Side-chain requirements of a minibinder for a LAGLIDADG endonuclease domain

The target is a bacterial protein containing a LAGLIDADG domain, the fold of a family of DNA-cutting homing endonucleases. The binder is a helical miniprotein of 79 residues.

Target sequence: MVKMCSVRKISRKGLKSTEVGYFLAGFVEGEGSFNVSLHRKDDYKLGWQVVLSFNVSQKDRTILDMLKDKLKCGIIKTRRRDDLHSFDVTKAADIVEKVIPYFSKYPVMSRSKVVNFEIFCSIAELV

Starting binder sequence: QEAEKKFAEESYDEVIEFRQIAEKKGKLSDELEQLLQGAGAAVILIFPRIAKDRDPEKAIEILREFLKRLRKIIKEIEQ

Backbone model:
Amino acid sequence: MVKMCSVRKISRKGLKSTEVGYFLAGFVEGEGSFNVSLHRKDDYKLGWQVVLSFNVSQKDRTILDMLKDKLKCGIIKTRRRDDLHSFDVTKAADIVEKVIPYFSKYPVMSRSKVVNFEIFCSIAELV
Amino acid sequence: QEAEKKFAEESYDEVIEFRQIAEKKGKLSDELEQLLQGAGAAVILIFPRIAKDRDPEKAIEILREFLKRLRKIIKEIEQ
């Protein structure tokens, strides 16, 4: 006779701020983007504007809502076609004062993400 | 200010050349693309500092670091 797995009620309350921080860093490691973008703009030297953004997309809002709550900035948009949600931070002040300090404290780990974050931080010093 | 402007303009040409080399070799990795974008951004941010009579030194320092890393990668690609 095959036993069916019993389902227990799992508590997700009572996580410390540091535990949430490292959880979100792990989530961002897999799903997040620290972007340095060049946008065409006629009134800039060489015709380009530097734009910084932090972005995460997911079909489920749960972790995006946690990001917004912990960062105290950003917006969540929903694409109507397929209900894909995105969390976006594009204000330079929020990136410098909220996003970068948070993920400096709770860092990404892979070589490629570390390089991406370092470049992002370097350009943020200039904007 | 003129020397700094000339350096920024020459660096921008170098970034374009590096992208072309990597594209022709089929070796434009995500890391290389991020370095190219970072270097391009640093160049672009030198010009408003000069135009507003502000010190561009920090932007130049960051650009030099990105160019150093780019030159190493491009040399390896061209072998």

The site on the target combines a helical face running from Ser112 to Leu126, the strand residues Phe34, Asn35, Val36, Leu38, Trp48 and Val50, and the loop residues Lys45, Leu46 and Val127. The binder meets it mainly with its second and third helices. All structures and binding effects here are model predictions, and experiments might show otherwise. Each step makes substitutions in the parent, meaning the best design up to that point.

1. Three substitutions are made in binder helix 2: Leu35 to Ala, Gly38 to Val and Phe47 to Gln. Leu35 rests on target Ile119, Gly38 grazes target Ile119 and Ile123, and Phe47 lies against target Leu46. Computed binding goes down sharply, and the parent stays. The variant has no reliable placement on the target. Losing two hydrophobic contacts could be responsible, as could a branched side chain where glycine allowed a close approach.

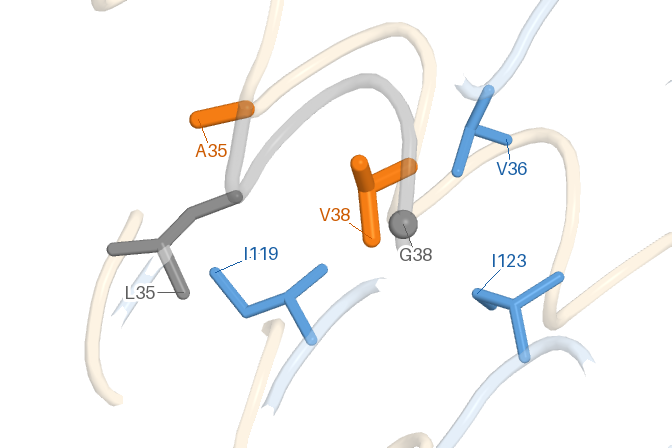
Binder Gly38 to Val and Leu35 to Ala near target Val36, Ile119 and Ile123, with old side chains gray, new ones orange and target residues blue. In every panel, a dashed line is a polar contact in that particular model; the description keeps to bonds found in a majority of the models.

2. Binder Lys5 changes to Ile and Ile62 to Tyr. Lys5, in helix 1, has no lasting target contact, while Ile62, in helix 3, sits against target Ser122 and Leu126. The pair is strongly disfavored by the calculation and is dropped. No dependable complex emerges. Position 62 is the likelier cause, since a long aromatic ring may not fit between the two helices.

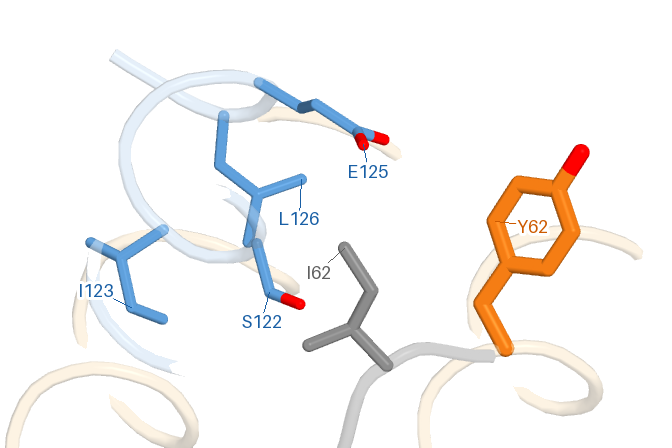
Binder Ile62 to Tyr, overlaid on the parent's pose, with target Ser122, Ile123, Glu125 and Leu126.

3. Binder helix 2 receives Glu31 to Met, Leu35 to Arg and Leu45 to Trp. Glu31 brushes target Val115, Leu35 covers target Ile119, and Leu45 nestles among target Val50, Leu126 and Val127. The set is predicted to impair binding severely and is discarded. With the binding mode uncertain, the reason can only be inferred: arginine brings charge to a nonpolar contact, and tryptophan may overfill the space leucine occupied.

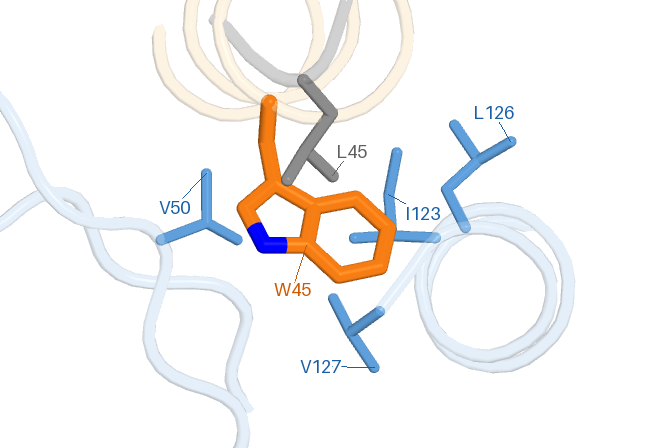
Binder Leu45 to Trp, overlaid on the parent's pose, with target Val50, Ile123, Leu126 and Val127.

4. This step changes Gly40 to Met and Arg49 to Tyr, both in binder helix 2. Gly40 hardly reaches target Leu38, and Arg49 leans on target Leu126 while hydrogen bonding to its backbone. The modelled interface improves, and the variant becomes the parent. Met40 now packs against target Leu38, as does binder Gln37, and Tyr49 keeps the backbone bond, though not the packing. Covering the leucine is a plausible source of the gain, but the two substitutions are not tested apart.

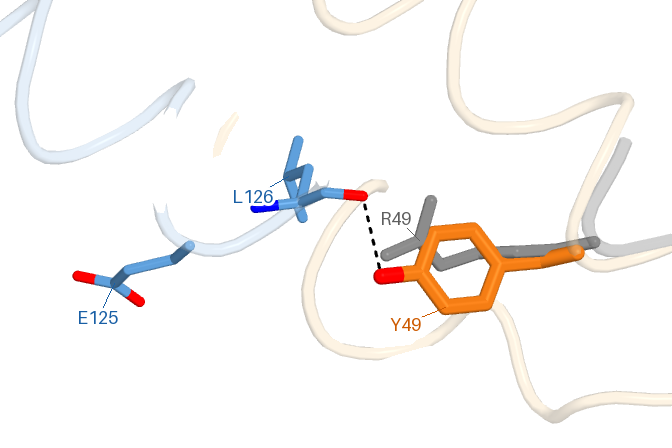
Binder Arg49 to Tyr beside target Glu125 and Leu126.

5. Binder Gln37, which lies on target Leu38, changes to Ile, and Gly38, close to target Ile119 and Ile123, changes to Tyr. The combination is expected to reduce affinity greatly and is not kept. The binder cannot be positioned with confidence. As in step 1, a side chain at position 38 may hold helix 2 away from the target.

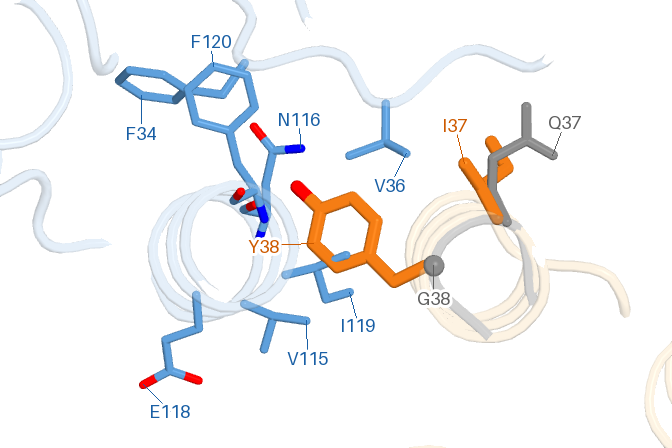
Binder Gly38 to Tyr and Gln37 to Ile, overlaid on the parent's pose, with target Phe34, Val36, Asn116, Ile119 and Phe120.

6. The substitutions are Lys5 to Trp and Phe47 to Trp. Binder Lys5 is clear of the target, and Phe47 contacts Lys45 and Leu46 of the target loop. Computed binding is essentially unchanged, so the parent remains. Both tryptophans pack on target Lys45, which also gains a salt bridge with binder Glu9. Target Leu46 loses binder residues 12 and 47 but picks up Pro48. This edge seems able to trade contacts with little net effect.

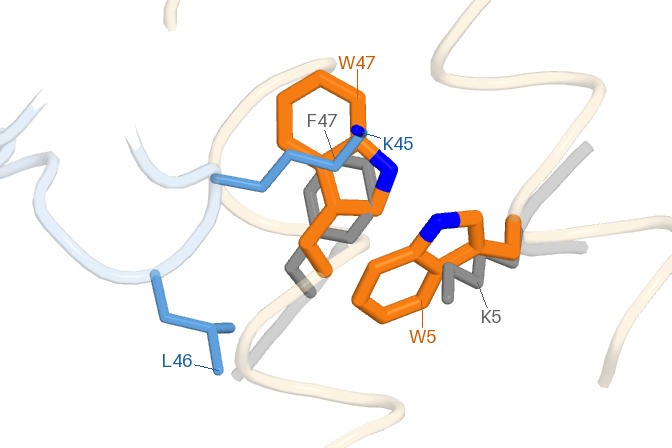
Binder Phe47 to Trp and Lys5 to Trp with target Lys45 and Leu46.

7. Binder Tyr49 changes to Phe and Ala59, in helix 3, to Leu. Both engage target Leu126, the tyrosine through a backbone hydrogen bond and the alanine through packing. The modelled interface deteriorates markedly, and neither substitution is retained. Both new residues pack on Leu126 and binder Glu9 pairs with target Lys45, but the hydrogen bond disappears and binder Lys58 no longer touches Leu126. The missing hydroxyl, crowding by the larger residue 59, or both may explain the loss.

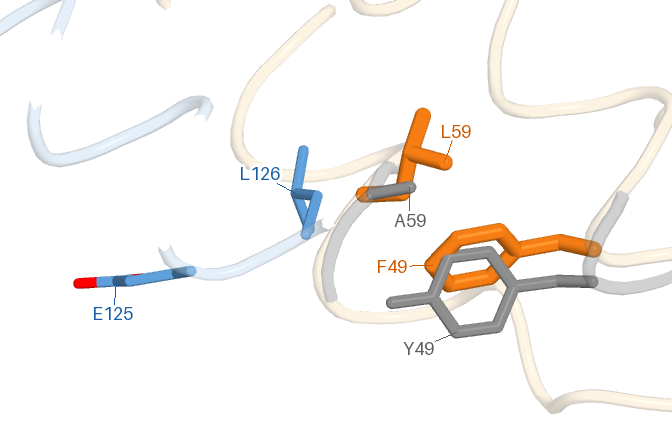
Binder Tyr49 to Phe and Ala59 to Leu with target Glu125 and Leu126.

8. Two side chains in binder helix 2 are shortened, Glu33 to Asp and Gln37 to Asn. Glu33 has no consistent partner on the target, whereas Gln37 packs on target Leu38. The calculation shows no real preference, and the parent is kept. Asp33 stays out of contact, and Asn37 leaves Leu38 for a light touch on target Val36. The glutamine's packing therefore appears dispensable.

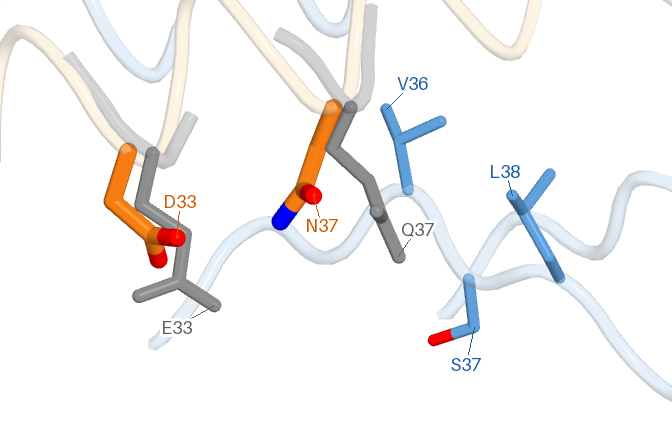
Binder Gln37 to Asn and Glu33 to Asp near target Val36, Ser37 and Leu38.

9. In binder helix 3, Ala59 changes to Asp and Ile62 to Leu. Both original residues bear on target Leu126, and Ile62 also on target Ser122. This variant is predicted to impair binding heavily and is set aside. It yields no trustworthy pose. A carboxylate against leucine would be costly to bury, although the altered branching at position 62 may also matter.

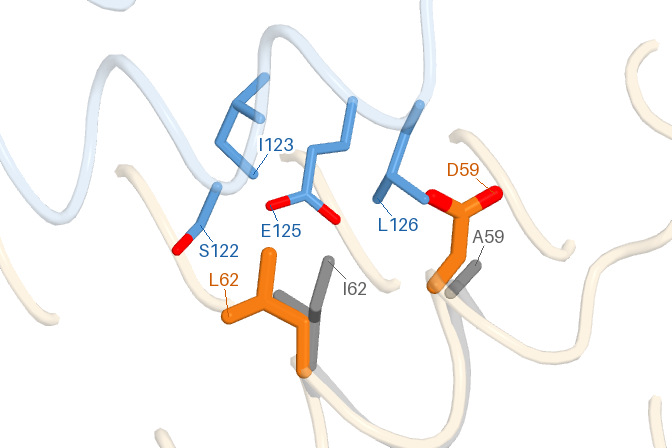
Binder Ile62 to Leu and Ala59 to Asp, overlaid on the parent's pose, with target Ser122, Ile123, Glu125 and Leu126.

10. The binder takes Lys5 to Gly, Gln37 to Glu and Val43 to Gln. Lys5 makes no regular contact, Gln37 rests on target Leu38, and Val43 skims target Leu46. Computed binding goes down, leaving the parent in place. Glu37 only grazes target Val36 and Leu38, Gly5 and Gln43 are out of contact, and binder Phe47 comes off target Lys45. Thinner packing, a charge beside nonpolar residues and a helix loosened by glycine could each contribute.

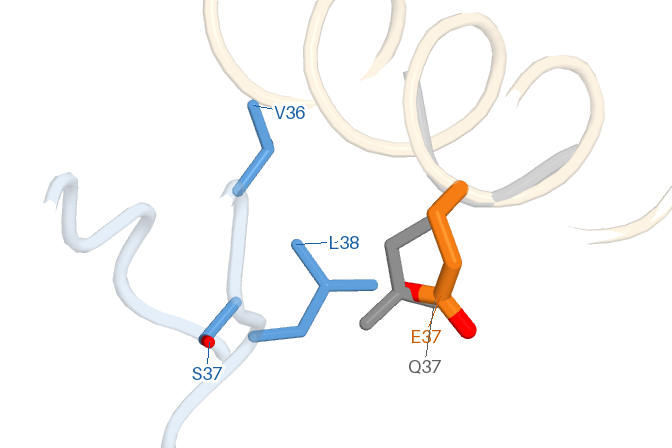
Binder Gln37 to Glu near target Val36, Ser37 and Leu38.

11. This step combines Glu31 to Thr, Gln37 to Asn and Lys75 to Ala. In the parent, Glu31 packs on target Val115 and Gln37 on target Leu38, while Lys75, in helix 3, is off the interface. The set is expected to enhance affinity, and all three are carried forward. Asn37 packs on target Val36, and both it and binder Gln34 hydrogen bond to that residue's backbone. Thr31 lightly touches target Ser112, Val115 and Asn116, Ala75 makes no contact, and binder Ile44 leaves target Leu38. The new bonds probably help, but Asn37 brought no gain in step 8, so its effect seems to depend on the accompanying substitutions.

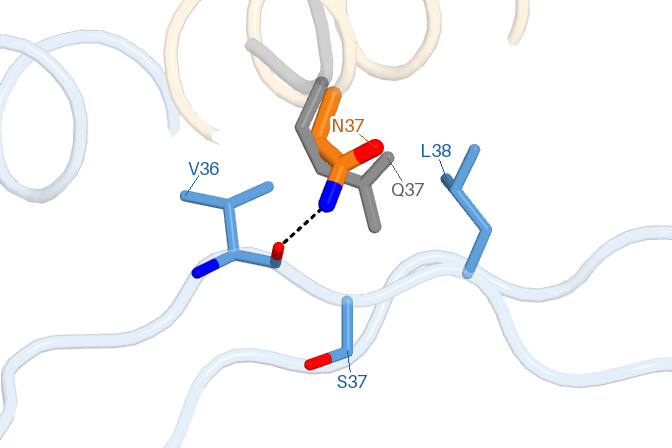
Binder Gln37 to Asn with target Val36, Ser37 and Leu38.

12. Binder Gln34 changes to Met, Ala41 to Pro and Arg69 to His. Gln34 bonds to the backbone of target Val36 and lies on target Asn116, Ala41 fits against target Val50 and Ile123, and Arg69 just reaches target Glu118. The calculation disfavors the variant by a wide margin, and the parent stays. The binder shifts: Met34 only brushes target Asn116, Pro41 only brushes target Leu38, and His69 loses contact, while binder Asn37 and Met40 also lose their partners. Methionine cannot replace the amide's hydrogen bond, and proline probably distorts helix 2.

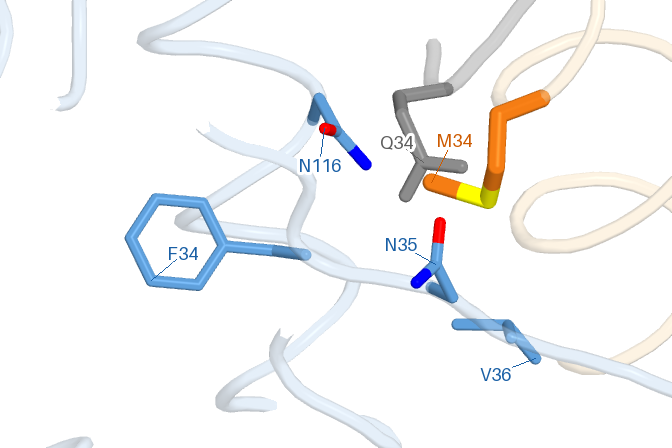
Binder Gln34 to Met, with the parent overlaid on the variant's pose, near target Phe34, Asn35, Val36 and Asn116.

13. The substitutions are Ile44 to Trp and Ile62 to Asn. Binder Ile44 packs on target Trp48 and Val50, and Ile62 on target Ser122 and Leu126. A large reduction in affinity is expected, and the variant is dropped. Its placement is unresolved. Two hydrophobic contacts are disturbed at once, plausibly one by excess bulk and the other by a polar amide.

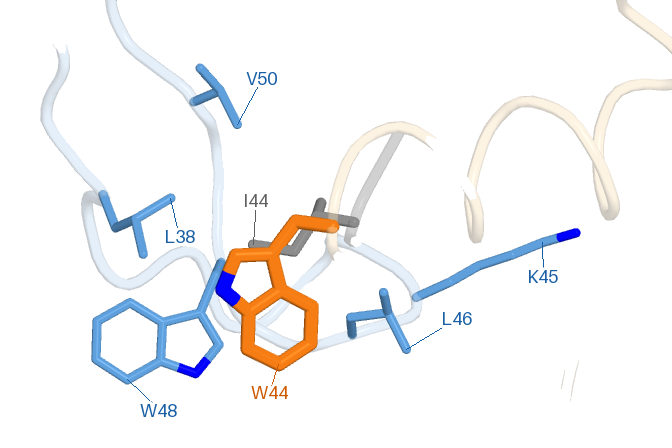
Binder Ile44 to Trp with target Leu38, Lys45, Leu46, Trp48 and Val50.

14. Binder Thr31 changes to Gln, Gly38 to Phe and Arg69 to His. All three start with only light contacts: Thr31 with target Ser112, Val115 and Asn116, Gly38 with target Val36, Ile119 and Ile123, and Arg69 with target Glu118. The modelled interface deteriorates substantially, so the parent is retained. Gln31 and His69 lie clear of the target, while Phe38 packs on target Val36, Ile119 and Phe120. However, binder Leu35 loses target Ile119, and binder Gln34 exchanges target Val36 and Asn116 for hydrogen bonds to target Phe34 and Asn35. The ring seems to win its contacts by displacing its neighbors.

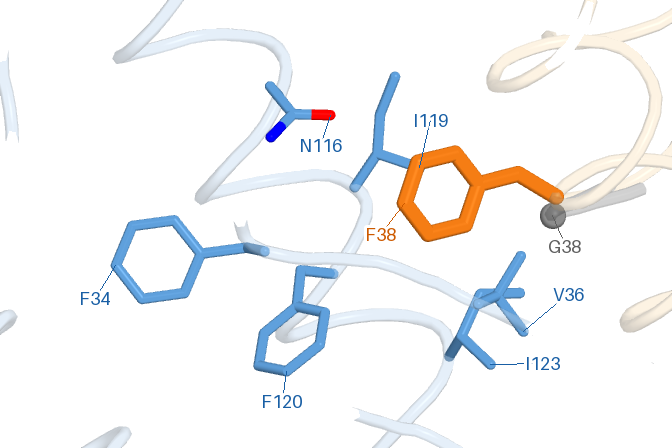
Binder Gly38 to Phe among target Phe34, Val36, Asn116, Ile119, Phe120 and Ile123.

15. Binder Tyr12, which reaches from helix 1 to target Leu46, changes to Leu, and Ala41, set against target Val50 and Ile123, changes to Ser. The pair is predicted to impair binding and is not adopted. Leu12 falls short of the target, whereas Ser41 keeps both of alanine's contacts. Binder Ile44 regains target Leu38, but Asn37 stops packing on target Val36. The cost may come from the lost aromatic contact or from a hydroxyl in nonpolar surroundings.

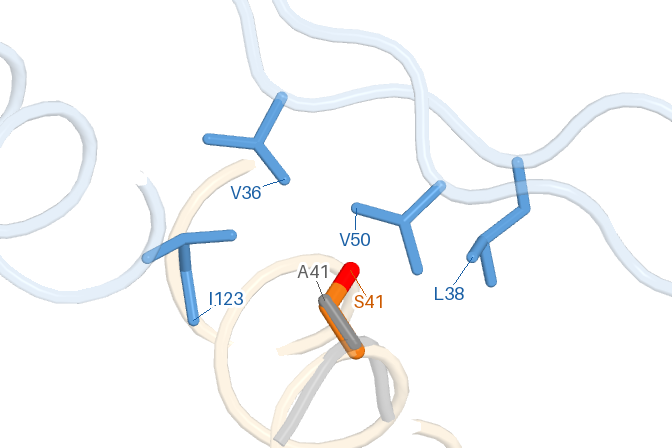
Binder Ala41 to Ser with target Val36, Leu38, Val50 and Ile123.

16. The binder receives Leu45 to Ile, Ala59 to Ile and Phe66 to Glu. Leu45 contacts target Val50, Leu126 and Val127, Ala59 contacts Leu126, and Phe66, in helix 3, covers target Ile119 and Ile123. Computed binding goes down steeply, and the parent stands. Ile45 and Ile59 reach only Leu126, and Glu66 scarcely meets Ile119. Binder Ile44 also loses target Val50, Tyr49 its hydrogen bond, and Lys58 its packing on target Leu126. A charge on the hydrophobic face and poorer fit around Leu126 are both likely contributors.

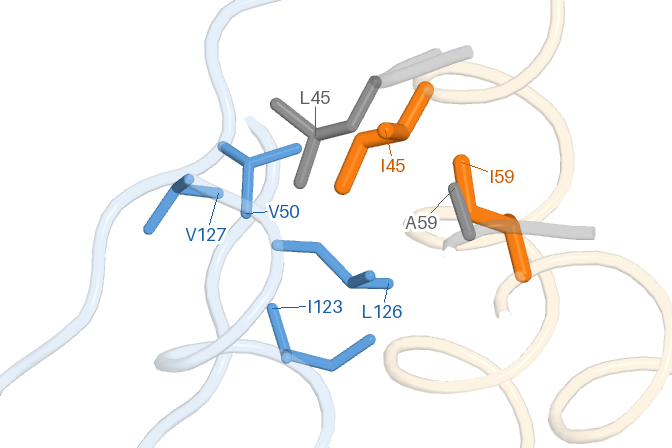
Binder Leu45 to Ile and Ala59 to Ile with target Val50, Ile123, Leu126 and Val127.

The best design overall is that of step 11, carrying Glu31 to Thr, Gln37 to Asn, Gly40 to Met, Arg49 to Tyr and Lys75 to Ala. Its predicted binding is far better than that of the starting design, and its interface is modelled with confidence.

Final binder sequence: QEAEKKFAEESYDEVIEFRQIAEKKGKLSDTLEQLLNGAMAAVILIFPYIAKDRDPEKAIEILREFLKRLRKIIAEIEQ

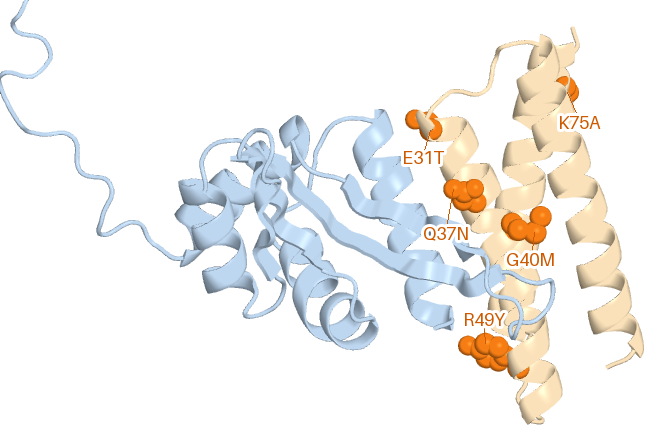
The whole final complex, with the target pale blue, the binder pale orange and the side chains that differ from the start as orange spheres.

Because every step changes several residues, the preferences of single positions remain inferences. The predictions favor a closely fitted hydrophobic center, with binder Leu35 and Phe66 on target Ile119, Ile44 on target Trp48 and Val50, and Leu45 and Ile62 around target Leu126. Between these, they favor very small residues at binder positions 38, 41 and 59. At the rim, they favor amides at 34 and 37 bonding to the backbone of target Val36, methionine at 40 over target Leu38, a hydrogen-bond donor such as tyrosine at 49 for the backbone of target Leu126, and aromatic rings at 12 and 47 by the target loop. Binder Lys58 pairs with target Glu125 in both the starting and final designs, although it is never itself varied. The calculation argues against added bulk or polar groups in the center, proline within helix 2, and new packing gained at the expense of the rim's hydrogen bonds.